The target is a bacterial Apea-like HEPN domain-containing protein.

Target sequence: MSEINTVELWARRDSLENEAASLLGHMLFEFSRLDVNLGLCLVWVDGGARIESQTKAVQALNLKAKLDELARHVTAKLPSGSKRRRAYESWIERTNSVRQQRNNLVHGRWGVEAHKNKVVNVLGLPTSNAQQVIEYTLEELAEVNKELRELLRELSRLMDHWPL

Starting minibinder sequence: SMTEKEKKKEIKKLAKKQKKVAKKMLAANGGEGKDIVDNFSEALDDVAANPGDEEAVKRLNKAQFKLLFNLGMPGDGEMMALAIKLEKVLD

In silico complex, binder last:
């Protein structure tokens, strides 16, 4: 018979759900800060010479479009092969990766796999033959939050050292 | 059209209002970022003292960016409304 009784499985399920909900909630905070602060960086190009017009141009952009706009400034203003250009390009690549992860995290139906000590996000309808099942440990969710905080900090450093 | 005396007086008034909003933003952030607020206040004073100094205006623009980046909300909207008014007076 199982070494884990029903009471332990229920407690594990409850703990997993509560901790994952907390991590996902913090993820919304971190992602919103990154998205808005990237927008501010784009508004402040050229030393903030065109804040009002840049605000109009930038506020309609989703995060993907903001990253594309940042890439255009990087390409136009920083020398090919330079350390500063590579640093921005690396930051853009990492932020695109996290953006795609976030899209998966917000569009599925969440569940708990207590026997595996994991949570699961299922994309797509159960009537579809194209469902995507993504399992996470709590540590994996925490790493997404850590990456978001690091990206926000690094964006500040890039703008300080190499303003666009 | 404003005279130079009227411009300088309006700039000082707007700077005082922005300092008040920045103090509210600092308090809302639990006191974190005092160096950013102090730098912003100093940049406002520099522009108020010499509105035609392009380097002072550039320093203020950078200080405002750092304020919003690090201490944003609440107060962002009120701060930007005042900053836009100041920019128009400086023109």
């Amino acid at each position: 018979m199982s070494e884990i009784n029903t009471v332990e499985l229920w407690a594990r399920r409850d703990s997993l759900e509560n901790e994952a909900a907390s991590l996902l909630g913090h993820m919304l905070f971190e992602f919103s800060r990154l998205d808005v602060n990237l927008g501010l960086c784009l508004v402040w190009v050229d030393g903030g010479a065109r804040i009002e017009s840049q605000t109009k141009a930038v506020q309609a952009l989703n995060l993907k479009a903001k990253l594309d706009e940042l890439a255009r400034h990087v390409t136009a203003k920083l020398p090919s092969g330079s350390k500063r250009r590579r640093a921005y390009e690396s930051w853009i690549e990492r932020t695109n990766s996290v953006r795609q992860q976030r899209n998966n995290l917000v569009h599925g139906r969440w569940g708990v796999e207590a026997h595996k000590n994991k949570v699961v996000n299922v994309l797509g309808l159960p009537t579809s033959n194209a469902q995507q099942v993504i399992e996470y440990t709590l540590e994996e969710l925490a790493e997404v939050n850590k990456e978001l905080r690091e990206l926000l900090r690094e964006l500040s450093r890039l703008m300080d050292h190499w303003p666009l | 059209s404003m005279t130079e005396k009227e411009k300088k007086k309006e700039i000082k008034k707007l700077a005082k209002k922005q300092k008040k909003v920045a103090k509210k933003m600092l308090a809302a952030n639990g006191g974190e970022g005092k160096d950013i607020v102090d730098n912003f206040s100093e940049a406002l004073d520099d522009v108020a003292a010499n509105p035609g100094d392009e380097e002072a205006v550039k320093r203020l623009n950078k200080a405002q960016f750092k304020l919003l980046f690090n201490l944003g909300m609440p107060g962002d909207g009120e701060m930007m409304a005042l900053a836009i008014k100041l920019e128009k007076v400086l023109d």

All structures and binding outcomes described here are computed predictions rather than measurements.

The first mutant changes the binder's F to H at position 69, in helix 3. F69 rests against target N37, C41, L152, L155 and S156, and its backbone hydrogen-bonds to N37. The mutant ranks lower, so the starting design remains the incumbent. No reliable pose emerges, but histidine is plausibly too polar for this largely hydrophobic patch.

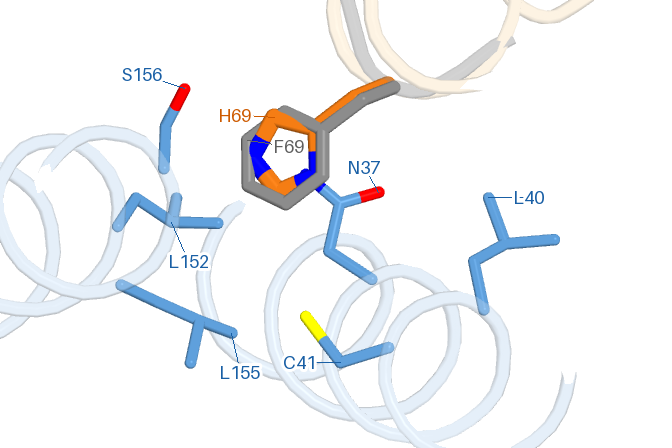
F (gray) to H (orange) at binder position 69, with target residues including N37, C41, L152 and L155 in blue. In every panel, a dashed line is a polar contact in that particular model; some don't hold up in repeat predictions, and the text doesn't count them.

The next mutant combines F to S at position 65 with F to K at position 69. F65, a helical turn from F69, contacts target L40, C41, W44 and M159. Predicted binding is far weaker. The complex cannot be modelled with confidence; losing both rings probably strips out much of its nonpolar contact.

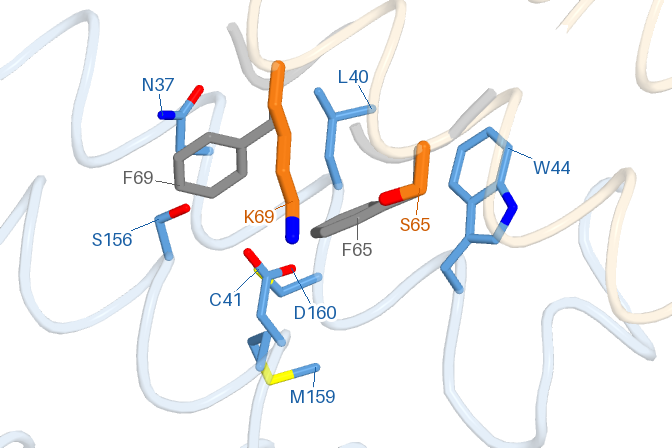
F to S at position 65 and F to K at position 69, near target N37, C41 and W44.

In binder helix 4, M to L at position 80 replaces a side chain lying against target W44. This substitution is predicted to be beneficial and joins the incumbent. L80 only grazes target W44, I51 and T55, while binder I84 gains contact with target E52. The shorter, branched leucine may let the helix settle more favorably.

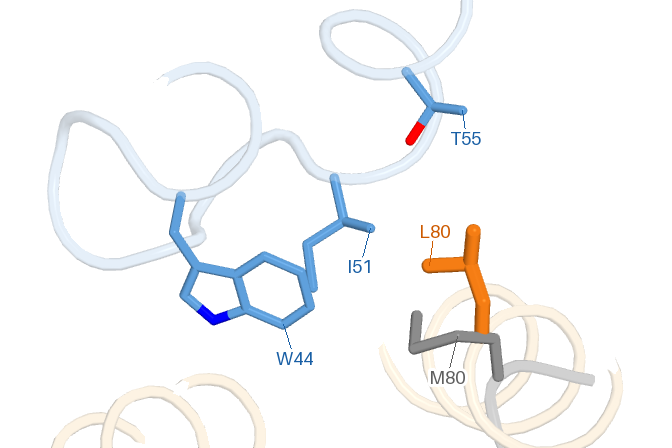
M to L at position 80, beside target W44, I51 and T55.

Farther along that helix comes E to A at position 87. The glutamate hydrogen-bonds to the backbone of target R50, I51 and E52 and leans on R50 and I51. The change is predicted to be neutral and is not kept. Alanine makes no lasting contact, which suggests that glutamate's bonds only just repay the cost of holding a charge here, near target E52.

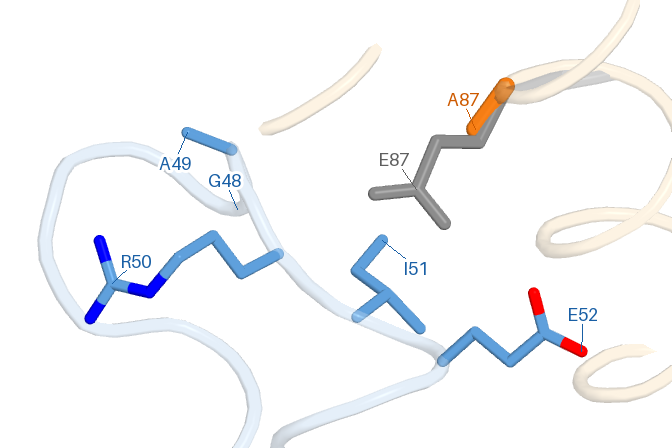
E to A at position 87, with target G48 through E52.

F to D at position 65 and F to L at position 69 together alter the rings that meet around target C41. The mutant ranks far below the incumbent. Its placement is uncertain, and although a carboxylate facing hydrophobic residues is a likely liability, the two effects cannot be separated.

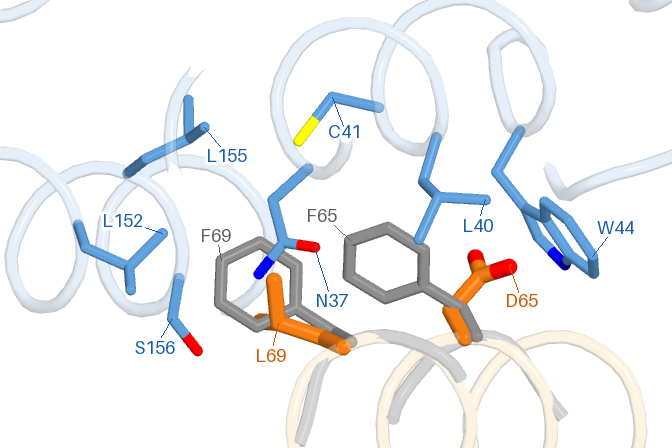
F to D at position 65 and F to L at position 69, overlaid on the incumbent's pose near target L40, C41 and W44.

F to Y at position 65 adds a hydroxyl to the ring touching target L40, C41, W44 and M159. Predicted affinity falls. Tyrosine loses M159 while keeping the other contacts, perhaps because the ring shifts to accommodate its polar tip.

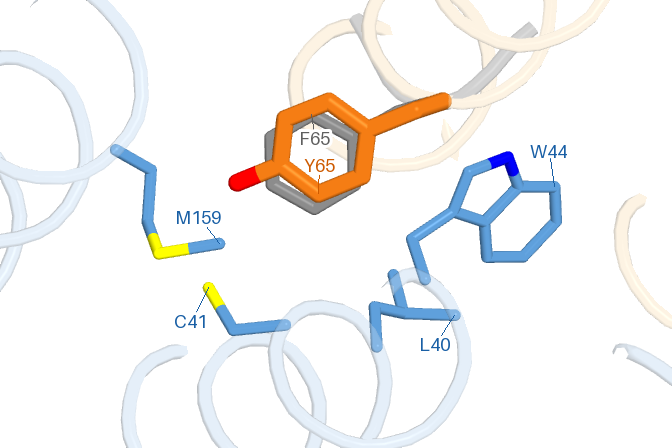
F to Y at position 65, among target L40, C41, W44 and M159.

E to Q at position 87 swaps acid for amide in the side chain bonded to the backbone of target R50, I51 and E52. Predicted binding is much stronger, and this mutant becomes the incumbent. Q87 hydrogen-bonds to the backbone of target G48 and I51 and nestles against A49 and I51. An amide can both donate and accept hydrogen bonds without burying a charge, which probably suits this exposed backbone.

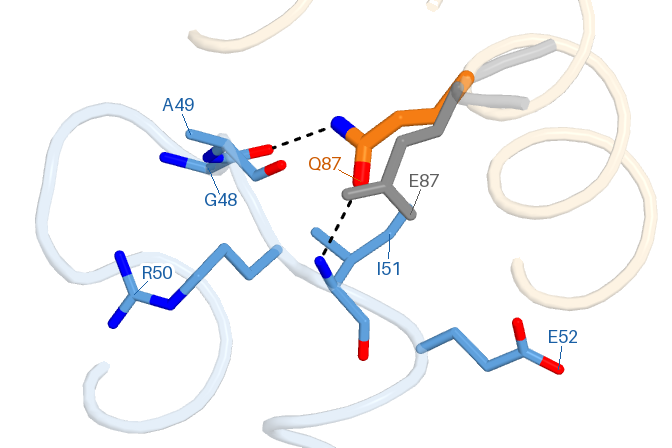
E to Q at position 87, alongside target G48 through E52.

Another mutant pairs F to D at position 65 with Q to Y at position 87. The old residues engage the target's W44 patch and its G48 and I51 backbone, respectively. By the score, the pair is far inferior. With no trustworthy pose to inspect, a buried charge and an oversized ring are both possible causes.

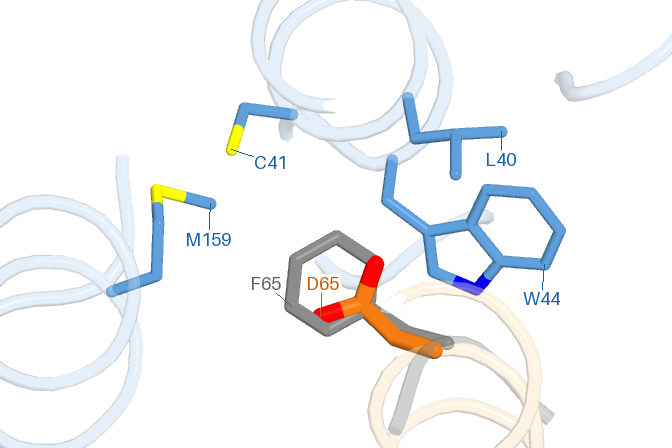
F to D at position 65, superimposed on the incumbent's pose by target L40, C41, W44 and M159.

Q to M at position 87 puts a nonpolar chain of similar length in place of the amide bonded to target G48 and I51. Predicted affinity falls sharply. Methionine finds no stable partner, and a contact gained between binder Q64 and target W44 does not compensate. Glutamine's value thus seems to lie in hydrogen bonding more than in size.

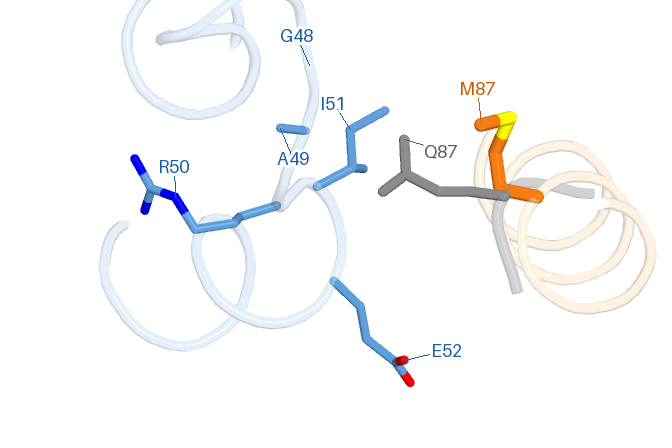
Q to M at position 87, facing target G48 through E52.

Back in helix 3, F to I at position 65 accompanies L to P at position 68. Both original residues touch target W44. The mutant ranks much lower, and its binding geometry is unresolved. Proline may distort the helix, and isoleucine may cover the surface less well than a flat ring.

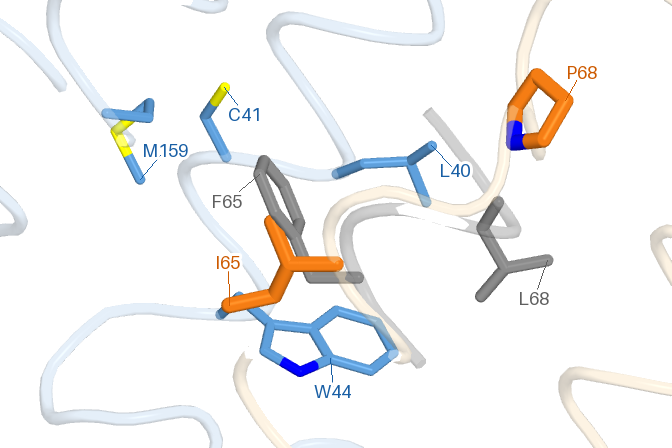
F to I at position 65 and L to P at position 68, laid onto the incumbent's pose near target L40 and W44.

F to T at position 69 is combined with L to Q at position 80. F69 spans the target patch containing N37 and L155, while L80 meets target W44. Predicted binding is far weaker. T69 keeps the backbone bond and touches target N37 and L40, but misses C41, L152, L155 and S156. Q80 hydrogen-bonds to target T55, and binder Q87 loses target A49. The new bond apparently cannot replace the lost hydrophobic packing.

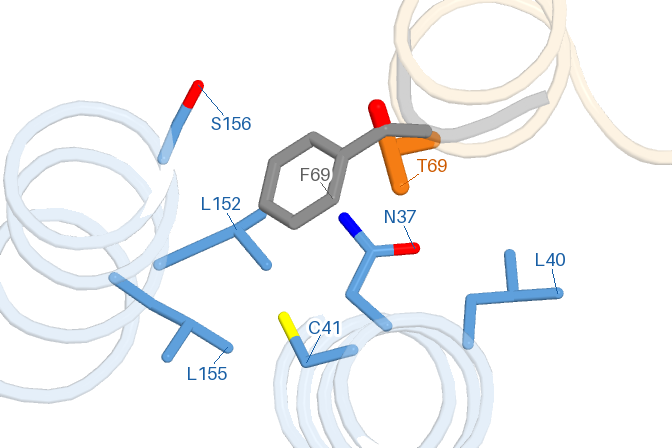
F to T at position 69, with target N37, L40, C41 and L155.

Q to D at position 87 exchanges the amide that reaches target G48, A49 and I51 for a shorter acid. The substitution is predicted to be strongly deleterious. D87 holds no persistent contact, and binder I84 loses target I51. Aspartate is probably too short, and its side chain cannot donate a hydrogen bond.

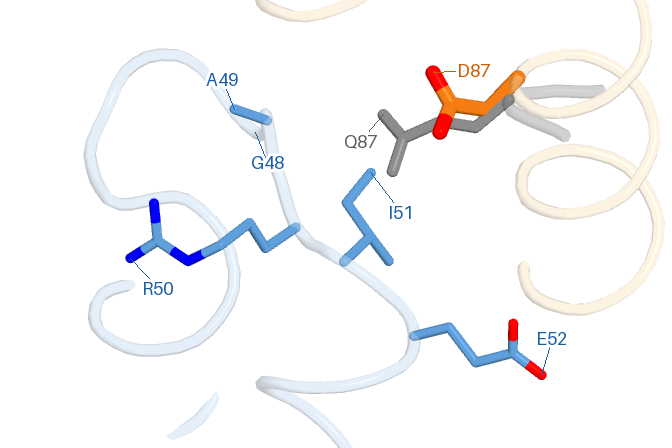
Q to D at position 87, near target G48 through E52.

The following mutant carries D to L at position 76 and K to R at position 88. D76 has no regular target partner, whereas K88 forms a salt bridge with target E52. Predicted affinity rises, and both substitutions enter the incumbent. L76 brushes target V36 and L40, R88 preserves the bridge, and binder Q87 loses target A49. Extra nonpolar contact or arginine's broader charged group could help, but neither is tested alone.

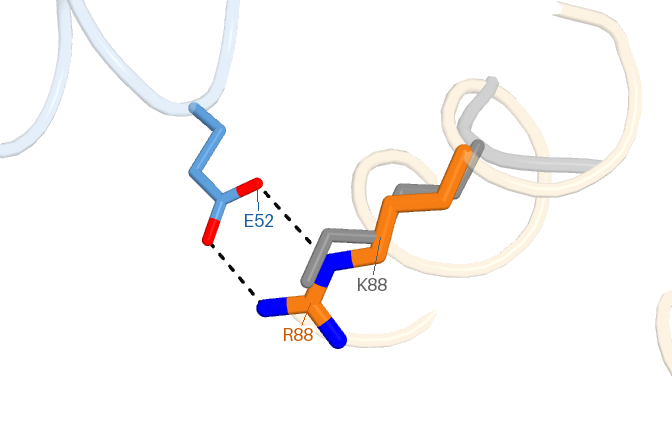
K to R at position 88, opposite target E52.

Q to M at position 87 and R to L at position 88 replace neighbors that bond to the target's G48 and I51 backbone and its E52 side chain, respectively. This mutant is far inferior by the score. M87 only skims target I51, and L88 lies against E52 without pairing with its charge. The missing polar interactions likely explain the drop.

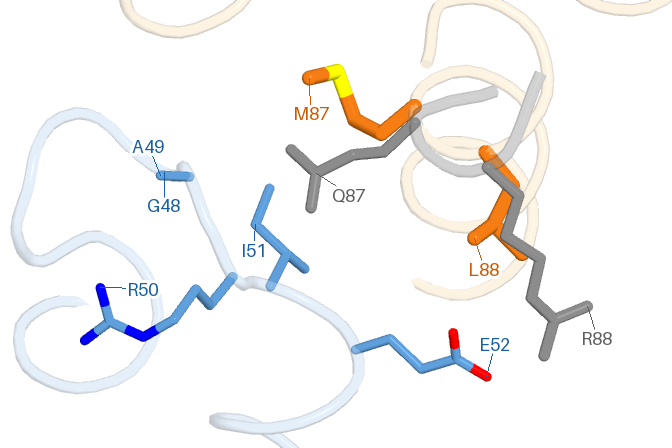
Q to M at position 87 and R to L at position 88, beside target G48 through E52.

L to N at position 80 places a similarly sized polar residue where leucine meets target W44. The mutant ranks far lower. N80 makes only glancing contact with target W44, I51 and T55, and binder L68 loses target L40. Even a lightly packed position can apparently need a hydrophobic residue, perhaps because an amide sheds water there with little in return.

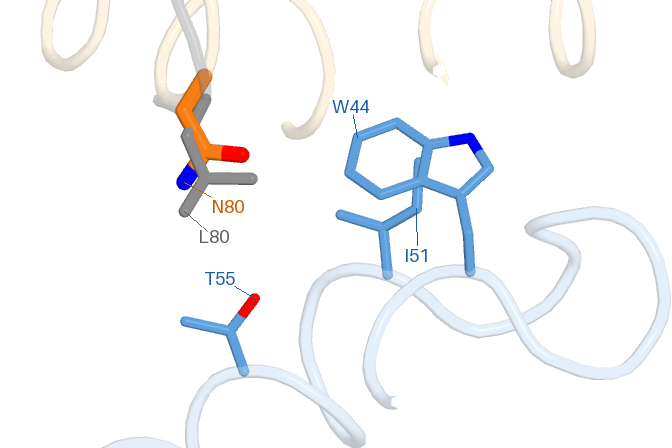
L to N at position 80, with target W44, I51 and T55.

F to W at position 65 comes with Q to M at position 87, altering both the ring on target W44 and the amide bonded to target G48 and I51. Predicted affinity falls steeply. W65 trades target L40 for S156, and M87 scarcely reaches G48 and I51. Binder K62 gains a salt bridge to target D160, while binder I84 loses target I51. Methionine alone is already very costly, so tryptophan's own effect is unclear.

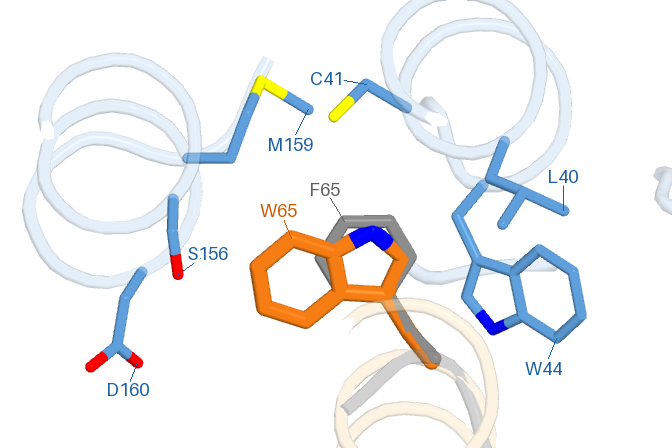
F to W at position 65, among target L40, W44, S156 and M159.

F to A at position 69 removes the ring contacting target N37, C41, L152, L155 and S156. Predicted binding is weaker. Only the backbone hydrogen bond to N37 survives, suggesting that the ring's packing contributes in its own right.

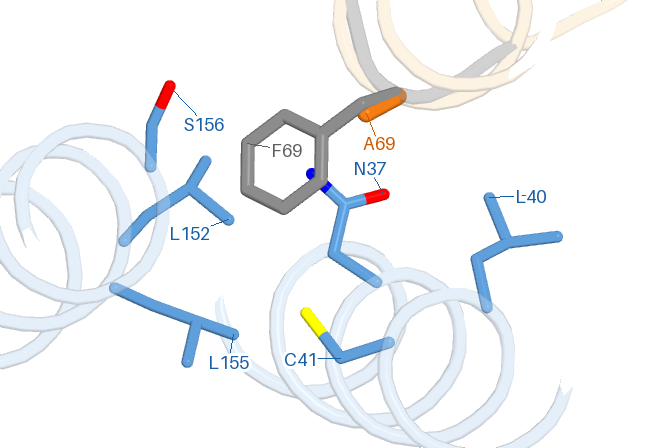
F to A at position 69, facing target N37, C41, L152 and L155.

F to L at position 65 is paired with K to R at position 66. F65 sits on target L40, C41, W44 and M159, and K66 forms a salt bridge with target D160. The combination is predicted to be deleterious. R66 retains the bridge, but L65 reaches only L40 and W44, and binder F69 loses target L152. Reduced packing is the likelier cause, though the substitutions are not isolated.

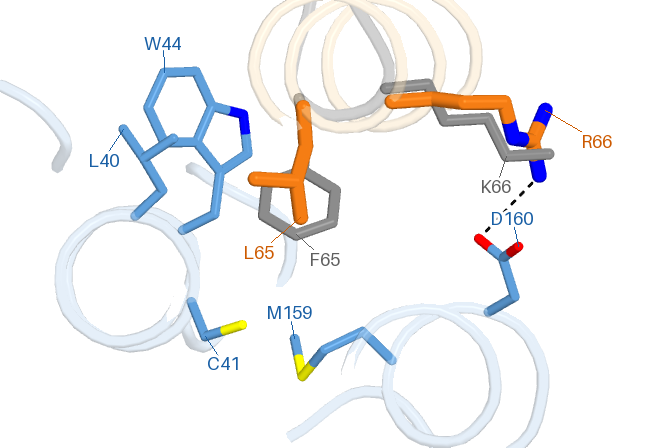
F to L at position 65 and K to R at position 66, near target L40, W44 and D160.

The best design overall carries D to L at position 76, M to L at position 80, E to Q at position 87 and K to R at position 88. It ranks far higher than the start, and its interface is predicted with confidence.

Final sequence: SMTEKEKKKEIKKLAKKQKKVAKKMLAANGGEGKDIVDNFSEALDDVAANPGDEEAVKRLNKAQFKLLFNLGMPGLGEMLALAIKLQRVLD

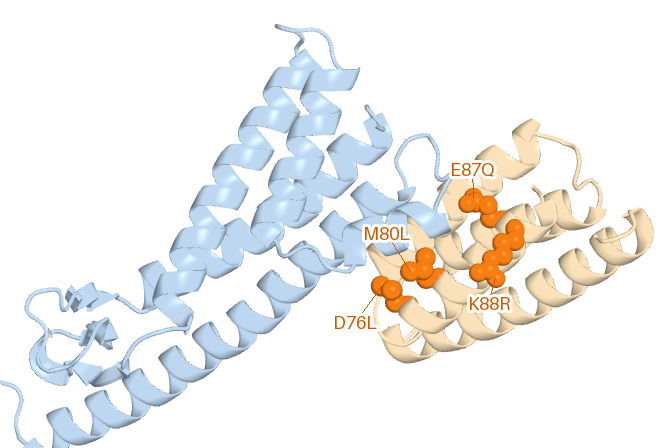
The final complex, with the target pale blue, the binder pale orange and side chains that differ from the start as orange spheres.

Against this target, the predictions favor a hydrophobic center bordered by well-matched polar groups. On binder helix 3, they prefer phenylalanine at position 65, against target L40, C41, W44 and M159, and at position 69, reaching L152 and L155. Leucines at binder positions 68 and 80 add packing around target W44. On helix 4, the largest predicted gain comes from glutamine at position 87, a neutral amide long enough to bond to the backbone of target G48 and I51, with binder I84 packed nearby.

At the edges, the modelled interface keeps positive residues at binder positions 66 and 88, opposite target D160 and E52, and hydrogen bonds from binder N61 to target W44 and G47. Leucine at position 76 and arginine at position 88 are supported only as a pair. The predictions argue against making either phenylalanine smaller or more polar, putting a polar residue at position 80, or placing an acid or a nonpolar side chain at position 87. Proline at position 68 and loss of the charge at position 88 also look unfavorable, though each appears only alongside another substitution.